# Side-chain changes in a minibinder against a nucleoside triphosphate hydrolase domain

The target was a nucleoside triphosphate hydrolase domain from Enterobacteriaceae.

Target sequence: MPAVGCWWEGETETWVINELARQCGHHFDAEGIKVIEFAQSGLKPLVKFARRMGIEWHVLVDGDEAGKKYAATVRSLLNNDREAEREHLTALPALDMEHFMYRQGFSDVFHRVAQIPENIPMNLRKVISKAIHRSSKPDLAIEVAMEAGRRGVDSVPTLLKKMFSRVLWLARGRAD

Starting binder: MDPKVQPLLDFIGRDKRLASNSPRVVRKMDEFAAQARALQAIPSPAARFDAVMAVWLESARYYAAYKRENGIGDDDLDDD

Here is the predicted structure of the unmutated complex.
């Protein structure tokens, strides 16, 4: 049975990634895909363990300074092979998942949770910070994922859908 | 030894060796190794794999926390 690790930086993202994949019709547990947070365990040890186990893997990182360092670690472990990088690494083009989802069409969810009227000028960092303070990171992530579910699969960001397809391709033995 | 359990034991053994000056960490790594050995009794290959990943994750988090608490930096030269 093939096994694939889909790994990212934070614990909140574990639930969100699984839920968005499920909304896209992908049942990671049934495909042998394990979704694991790596910041507390360390990324390099996890990749080395996967290699020893014969496990395929894919890494999702934030676009902040820590995420850039994780991406550099992945590239180094892959000997800077661009083809391997496309197979094993996705980098958010935003500071973190919250900033990414805000820009990907879910800003209204953040404004609603933050209780900030749409016509008040306020930068997205302040809106996101207020939404987190009025609720919590986990609860905000749930609200965003549930809104994606209400809107349908087309609302799930293309970057994440492409990553899900890559991960499934790895789980299926790199088949077509 | 199950080919999925042996790599787990190898990682635990490395961490134990690197922390040999801490009796508390050495004892904890021995506990993880005992858990790892017990996983061989799980008959389902899928369930055994899930258990291997869970034990590995717990031990890796423990060791990473130990390094943070003791000011030990990430060591890229730690490979066997």
């Amino acid at each position: 049975m093939p096994a694939v690790g889909c790994w990212w930086e934070g614990e909140t993202e574990t639930w969100v990634i699984n839920e968005l994949a499920r909304q896209c019709g992908h049942h990671f547990d049934a495909e042998g895909i394990k979704v694991i947070e790596f910041a507390q365990s360390g990324l390099k040890p996890l990749v080395k363990f996967a290699r020893r186990m014969g496990i395929e893997w894919h890494v999702l990182v934030d676009g902040d300074e820590a995420g850039k360092k994780y991406a550099a670690t992945v590239r180094s472990l892959l000997n800077n092979d661009r083809e391997a990088e496309r197979e094993h690494l996705t980098a958010l083009p935003a500071l973190d998942m919250e900033h990414f989802m805000y820009r990907q069409g879910f800003s209204d969810v953040f404004h609603r949770v933050a209780q900030i009227p749409e016509n008040i000028p306020m930068n997205l960092r302040k809106v996101i910070s207020k939404a987190i303070h009025r609720s919590s990171k986990p609860d905000l992530a749930i609200e965003v994922a549930m809104e994606a579910g209400r809107r349908g699969v087309d609302s799930v960001p293309t970057l994440l859908k492409k990553m899900f397809s890559r991960v499934l391709w790895l789980a299926r033995g790199r088949a077509d | 030894m199950d080919p999925k359990v042996q790599p787990l034991l190898d990682f635990i053994g490395r961490d134990k060796r690197l922390a040999s000056n801490s009796p508390r960490v050495v004892r904890k790594m021995d506990e993880f190794a005992a858990q790892a050995r017990a996983l061989q009794a799980i008959p389902s290959p899928a369930a055994r794999f899930d258990a291997v990943m869970a034990v590995w994750l717990e031990s890796a988090r423990y060791y990473a926390a130990y390094k943070r608490e003791n000011g030990i930096g990430d060591d890229d030269l730690d490979d066997d």

All structures here were computed rather than measured, so every effect on binding is a prediction.

## 1. Leu8→Tyr, Asp50→Arg, Met53→Lys and Trp56→Tyr

With these four changes, the candidate was predicted to bind far more weakly than the start, which remained the running best. Originally, binder Leu8, Met53 and Trp56 all lay against target Phe49, and binder Asp50 formed a salt bridge with target Lys34. The candidate could not be placed reliably on the target. Putting a charge into a hydrophobic cluster and reversing another across a salt bridge were both plausible causes, but neither was isolated.

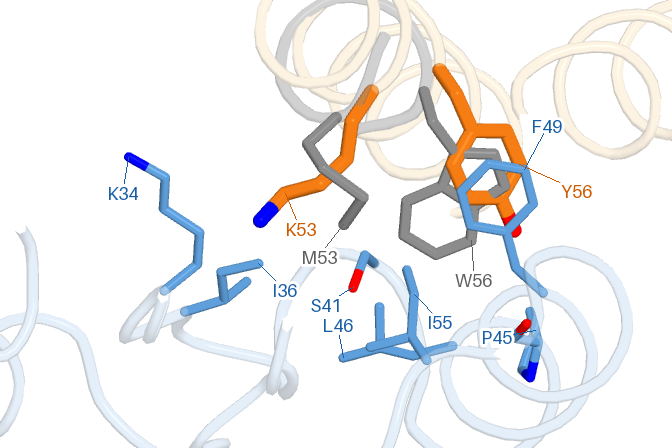
Trp56→Tyr and Met53→Lys are overlaid on the earlier pose, with old side chains gray, new ones orange and target residues, including Ile36, Leu46 and Phe49, blue. Only one of the repeated predictions is pictured each time, with dashes for its possible hydrogen bonds; the text follows the consensus of the predictions, so the two can differ.

## 2. Lys4→His

Histidine at position 4 came out ahead in the prediction and was carried forward. Both side chains reached from the binder's first helix to target Met53, which now also met binder Val52. A mostly neutral ring may have suited the methionine, although the similar contacts at position 4 left the reason uncertain.

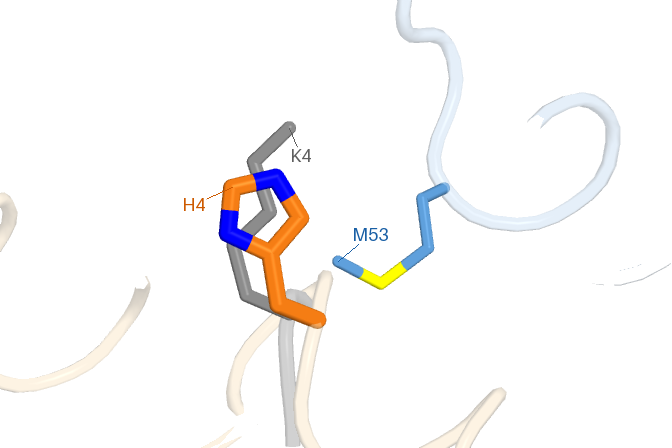
Lys4→His is shown beside target Met53.

## 3. Trp56→Phe

The Trp56→Phe candidate was predicted to bind more tightly and became the running best. From the third helix, tryptophan had touched target Ser41, Pro45, Leu46 and Phe49, whereas phenylalanine kept only Leu46 and Phe49. The smaller, wholly nonpolar ring probably fitted this hydrophobic patch more comfortably, even though it covered less of it.

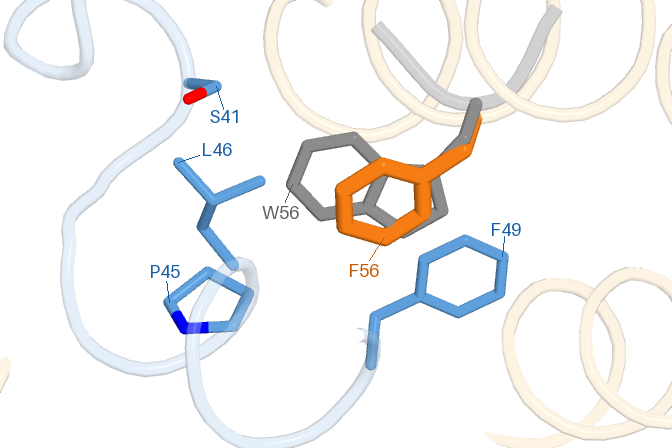
Trp56→Phe is shown with target Ser41, Pro45, Leu46 and Phe49.

## 4. Ala60→Tyr

Tyrosine at position 60 came out behind in the prediction and was dropped. The third-helix alanine had sat against target Ser41, while tyrosine reached target Phe38 and Leu46, and the binder shifted. Some new contacts formed, but binder Leu8 left target Phe49, and the salt bridges from binder Asp50 and Arg61 to target Lys34 and Glu37 broke. The original arrangement apparently had no room for a large ring.

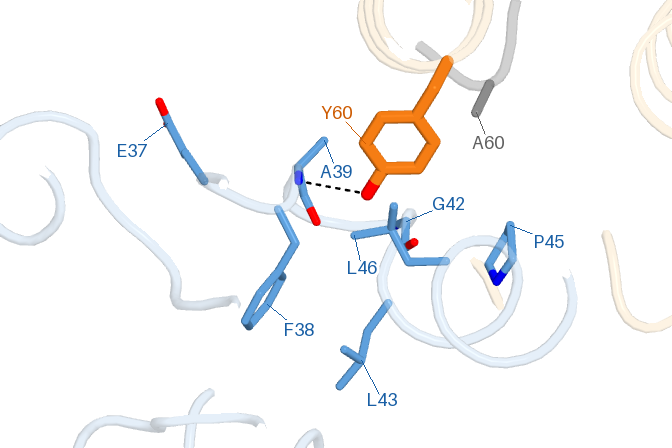
Ala60→Tyr is shown among target residues including Glu37, Phe38 and Leu46.

## 5. Leu8→Ile, Arg68→Lys, Asp79→Asn and Asp80→Ser

This combination was predicted to bind more weakly, so the running best stood. Binder Ile8 only grazed target Phe49, where leucine had been well seated. Positions 68 and 79 lost their faint contacts and binder Val52 left target Met53, although binder Ser80 gained a backbone hydrogen bond to target Lys48. Isoleucine branches closer to the backbone and may have reached the ring less well, but the other changes could have contributed.

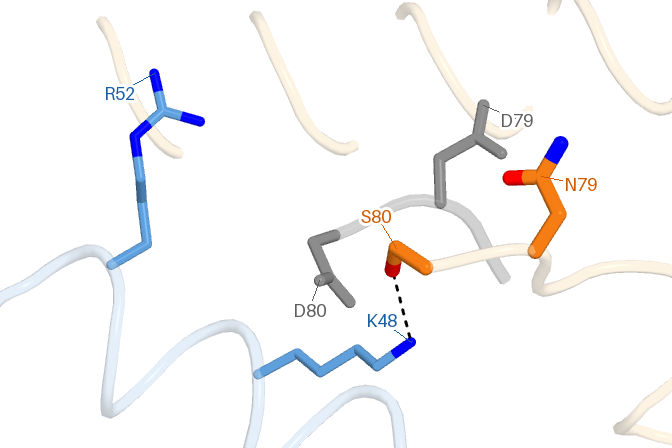
Asp79→Asn and Asp80→Ser are shown near target Lys48 and Arg52.

## 6. Phe56→Leu

Leucine at position 56 came out far behind in the prediction and was not kept. It still touched target Leu46 and Phe49, while binder Val52 lost target Met53. Those contacts hardly explained so large a drop, though a flat aromatic ring may have filled the patch better than a smaller branched chain.

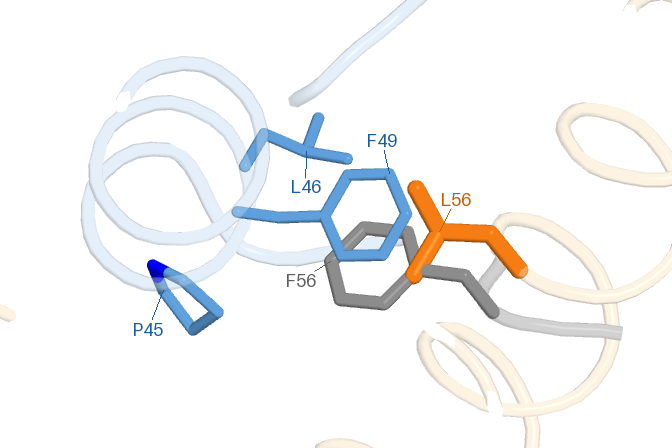
Phe56→Leu is shown with target Pro45, Leu46 and Phe49.

## 7. Asp76→Glu

Lengthening Asp76 to glutamate left predicted binding about the same, and aspartate stayed. In the binder's tail loop, it had only brushed target Lys44, and glutamate found no lasting partner. There seemed to be little interaction to lose.

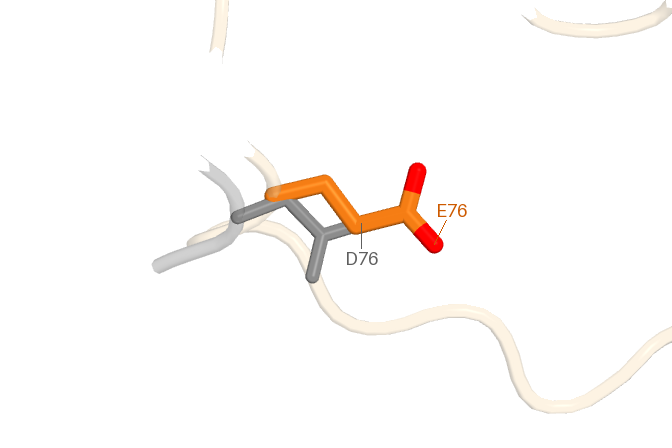
Asp76→Glu is shown with no target residue close enough to draw.

## 8. His4→Met, Pro7→Ile, Asp74→Ala and Asp79→Pro

Together these changes came out ahead in the prediction, and all four entered the running best. Binder Met4 kept the contact with target Met53. Binder Pro7 had touched only that methionine, but Ile7 also reached target Phe49 and Arg52. In the tail, position 74 stayed clear of the target, and Pro79 made a backbone hydrogen bond to target Lys48. Binder Phe11 also traded target Pro45 for Lys48 and Arg52.

Isoleucine offered more hydrophobic surface and, unlike proline, a backbone NH for the helix. That made it a plausible contributor, though this candidate could not separate the four changes.

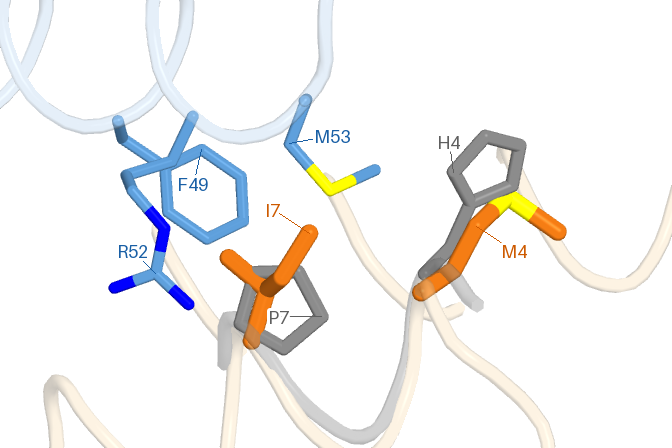
Pro7→Ile and His4→Met are shown with target Phe49, Arg52 and Met53.

## 9. Asp10→Glu

The Asp10→Glu candidate came out level in the prediction and was not adopted. Either acid on the first helix formed a salt bridge with target Arg52, suggesting that side-chain length mattered little. A new hydrogen bond from binder Asp80 to target Ser76 brought no evident benefit.

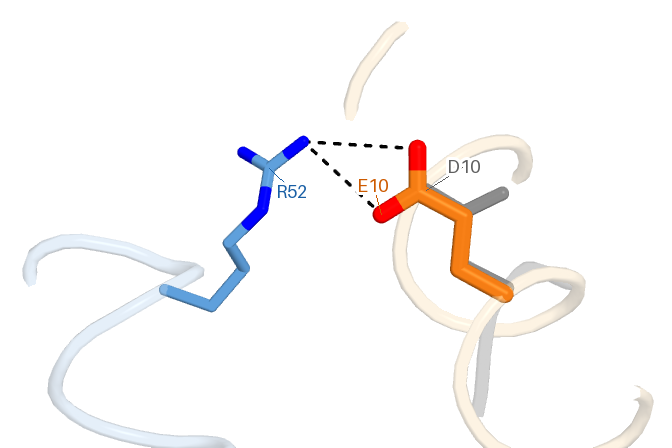
Asp10→Glu is shown beside target Arg52.

## 10. Met4→His, Gln6→Arg, Arg14→Met and Pro79→Asp

Predicted binding hardly moved with this set, leaving the running best in place. Binder His4 still met target Met53, and position 6 stayed off the interface. Binder Met14 removed a positive charge close to target Lys48, but the tail lost both the position 79 hydrogen bond and the Asp78 salt bridge to that lysine. Binder Asp75 meanwhile gained hydrogen bonds to the target backbone at Leu43 and Lys44. Gains and losses may have cancelled.

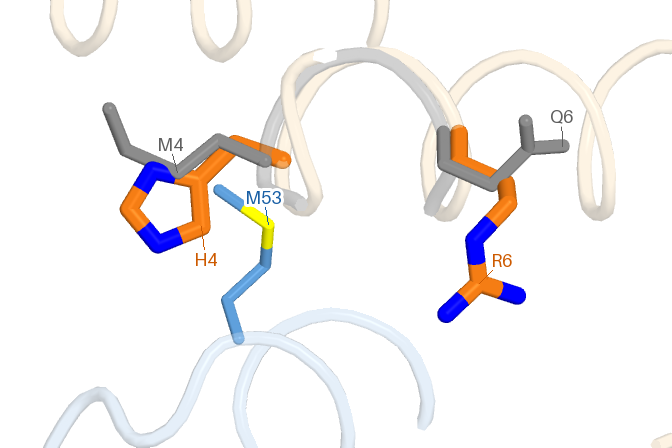
Met4→His and Gln6→Arg are shown with target Met53.

## 11. Phe56→Trp

With tryptophan restored at position 56, the binder was predicted to bind more weakly, so phenylalanine stayed. Both rings touched target Pro45, Leu46 and Phe49 in this background. With tryptophan, however, binder Leu8 lost target Phe49 and binder Ala60 lost target Ser41, as though the extra bulk kept the surrounding interface from closing.

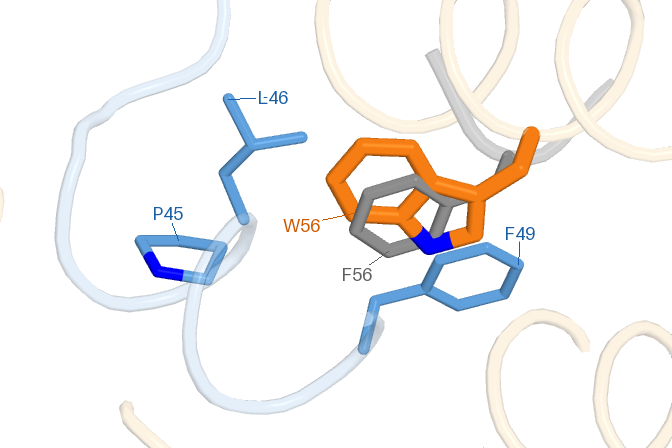
Phe56→Trp is shown against target Pro45, Leu46 and Phe49.

## 12. Ile7→Tyr, Asp10→Ile, Met53→Leu and Arg61→Thr

This candidate came out far behind in the prediction and was discarded. Binder Ile10 and Thr61, both uncharged, gave up the salt bridges to target Arg52 and Glu37. Binder Tyr7 and Leu53 both lost target Phe49, the leucine lying against target Lys34 and Ile36 instead. Losing charge pairs while uncovering the aromatic ring probably explained the drop, with no single change identifiable as the cause.

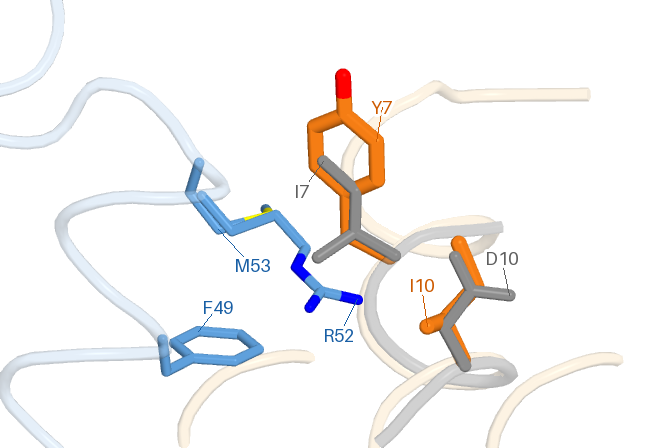
Ile7→Tyr and Asp10→Ile are shown with target Phe49, Arg52 and Met53.

## 13. Ala41→Gly

Glycine at position 41 made no appreciable difference to the prediction and was not retained. Neither residue engaged the target from this site on the second helix. Binder Phe49 exchanged target Ala3 for the adjacent Pro2, apparently an even trade.

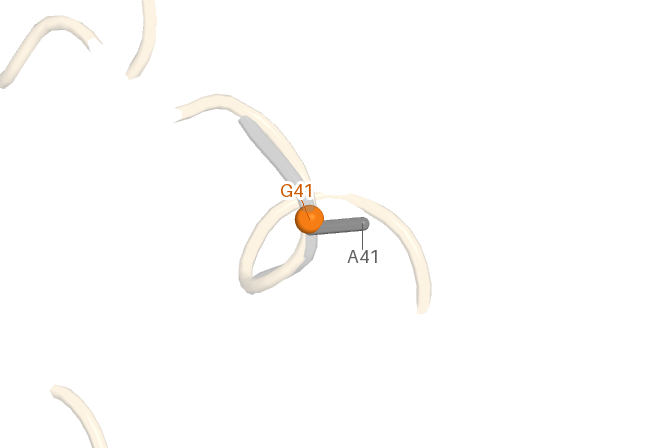
Ala41→Gly is shown with no target residue within drawing range.

## 14. Leu8→Ser, Phe11→Arg, Asp78→Tyr and Asp80→Gln

These changes gave a binder predicted to bind far more weakly, and none was kept. In the running best, binder Leu8 and Phe11 covered target Phe49, Asp78 paired with target Lys48, and Asp80 made only glancing contacts. No dependable bound arrangement emerged for the candidate. It likely suffered from losing hydrophobic cover and tail acids while gaining an arginine near target Lys48 and Arg52.

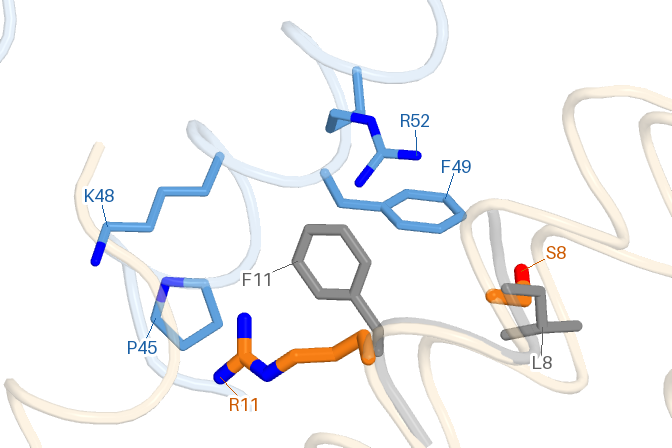
Phe11→Arg and Leu8→Ser are overlaid on the earlier pose beside target Pro45, Lys48, Phe49 and Arg52.

## 15. Ile7→Met

Methionine at position 7 came out far behind in the prediction, so isoleucine remained. It held on to target Arg52 and Met53 but missed target Phe49. Elsewhere, binder Phe49 lost target Met53 and binder Asp78 lost target Lys44. Hydrophobicity alone seemed insufficient here, and isoleucine's compact, branched shape may have seated the helix better than a flexible chain.

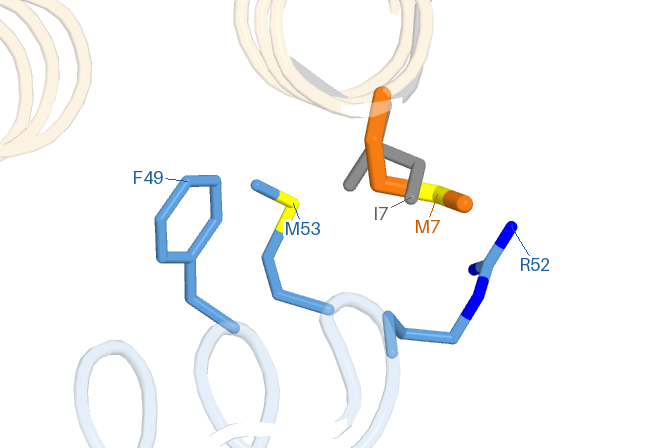
Ile7→Met is shown with target Phe49, Arg52 and Met53.

## 16. Met4→Lys

Returning to lysine at position 4 was predicted to bind about as tightly, and the running best kept methionine. Both touched target Met53, lysine presumably through its hydrocarbon stem. Binder Asp75 gained contacts with target Gly42 and Leu43, while binder Leu8 and Ala60 lost theirs. Lysine's disadvantage in the starting design thus appeared to depend on the surrounding sequence.

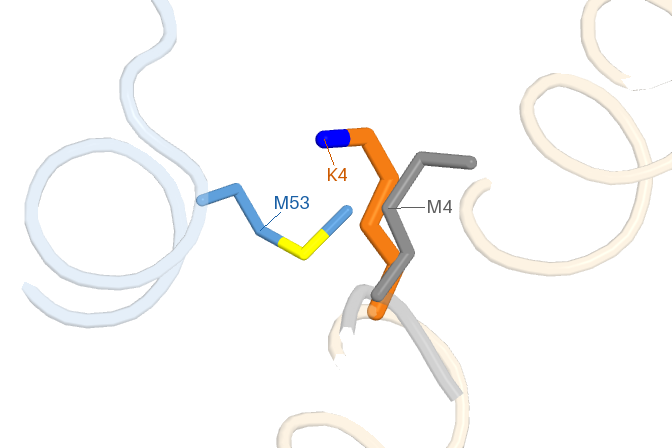
Met4→Lys is shown beside target Met53.

## 17. Pro3→Ala, Asp10→Glu, Pro23→Lys and Glu58→Ala

The prediction put this combination level with the running best, which was retained. Binder positions 3, 23 and 58 had no persistent target contact before or after, and Glu10 preserved the salt bridge to target Arg52. The tail's contacts around target Leu43 and Lys44 rearranged without evident effect.

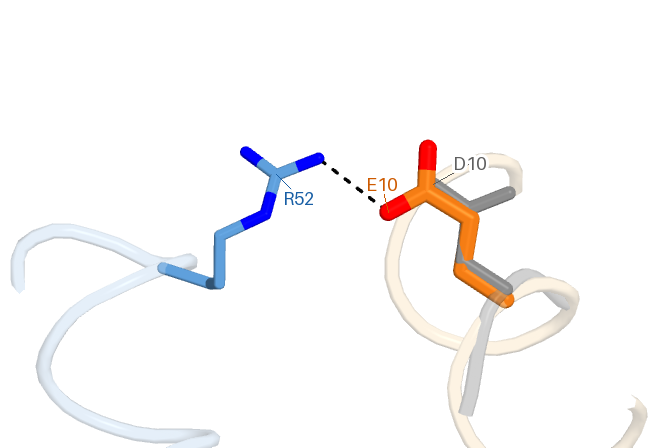
Asp10→Glu is shown with target Arg52.

## 18. Phe56→Leu

On this later background, Phe56→Leu was predicted to bind more weakly and was again set aside. Phenylalanine had spanned target Pro45, Leu46 and Phe49, but leucine reached only Phe49, and binder Leu8 lost that same ring. This supported the inference that leucine underfilled the patch.

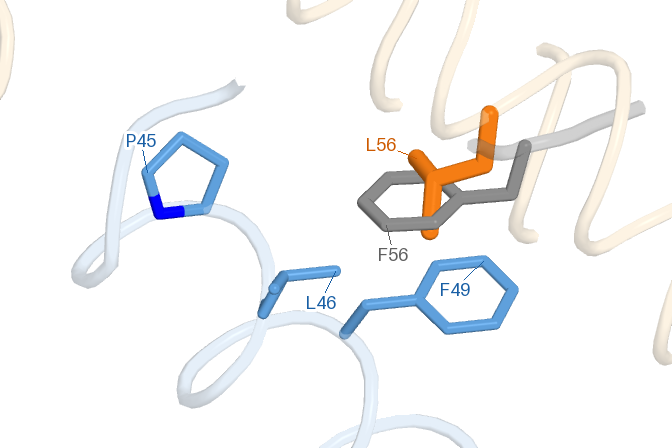
Phe56→Leu is shown near target Pro45, Leu46 and Phe49.

## The best design and what the predictions favored

Candidate 8 was the best overall and was predicted to bind far more tightly than the start. It carried Lys4→Met, Pro7→Ile, Trp56→Phe, Asp74→Ala and Asp79→Pro.

Final binder: MDPMVQILLDFIGRDKRLASNSPRVVRKMDEFAAQARALQAIPSPAARFDAVMAVFLESARYYAAYKRENGIGADDLDPD

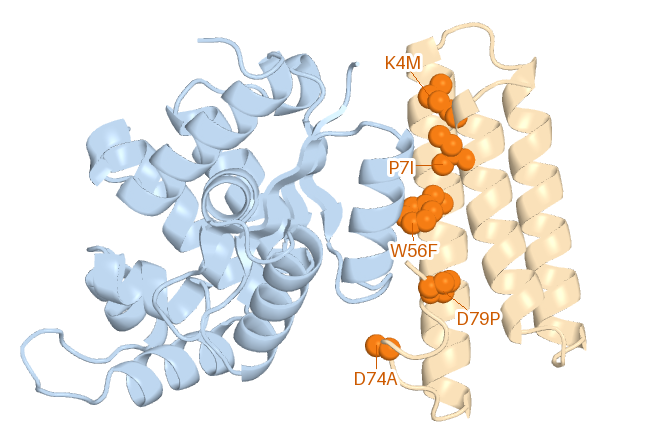
The final complex is shown with the target pale blue, the binder pale orange and side chains that differ from the start as orange spheres.

The predictions favored closely fitted hydrophobic cover over the target helix bearing Leu46, Phe49 and Met53, supplied by binder Ile7, Leu8, Phe11, Phe49, Met53 and Phe56. Single changes gave the clearest preferences: phenylalanine over tryptophan or leucine at 56, isoleucine over methionine at 7, and small alanine over tyrosine at 60. Position 4 was more tolerant.

Around that core, the favored designs kept complementary charges, with either acid at binder position 10 facing target Arg52, binder Arg61 facing target Glu37, and an acidic tail near target Lys44 and Lys48. The need for these charges was never tested singly. Combinations that broke such pairs while stripping hydrophobic contact from target Phe49 came out far behind, making them, along with bulk at 60 and poorly matched shapes at 7 and 56, the changes to avoid.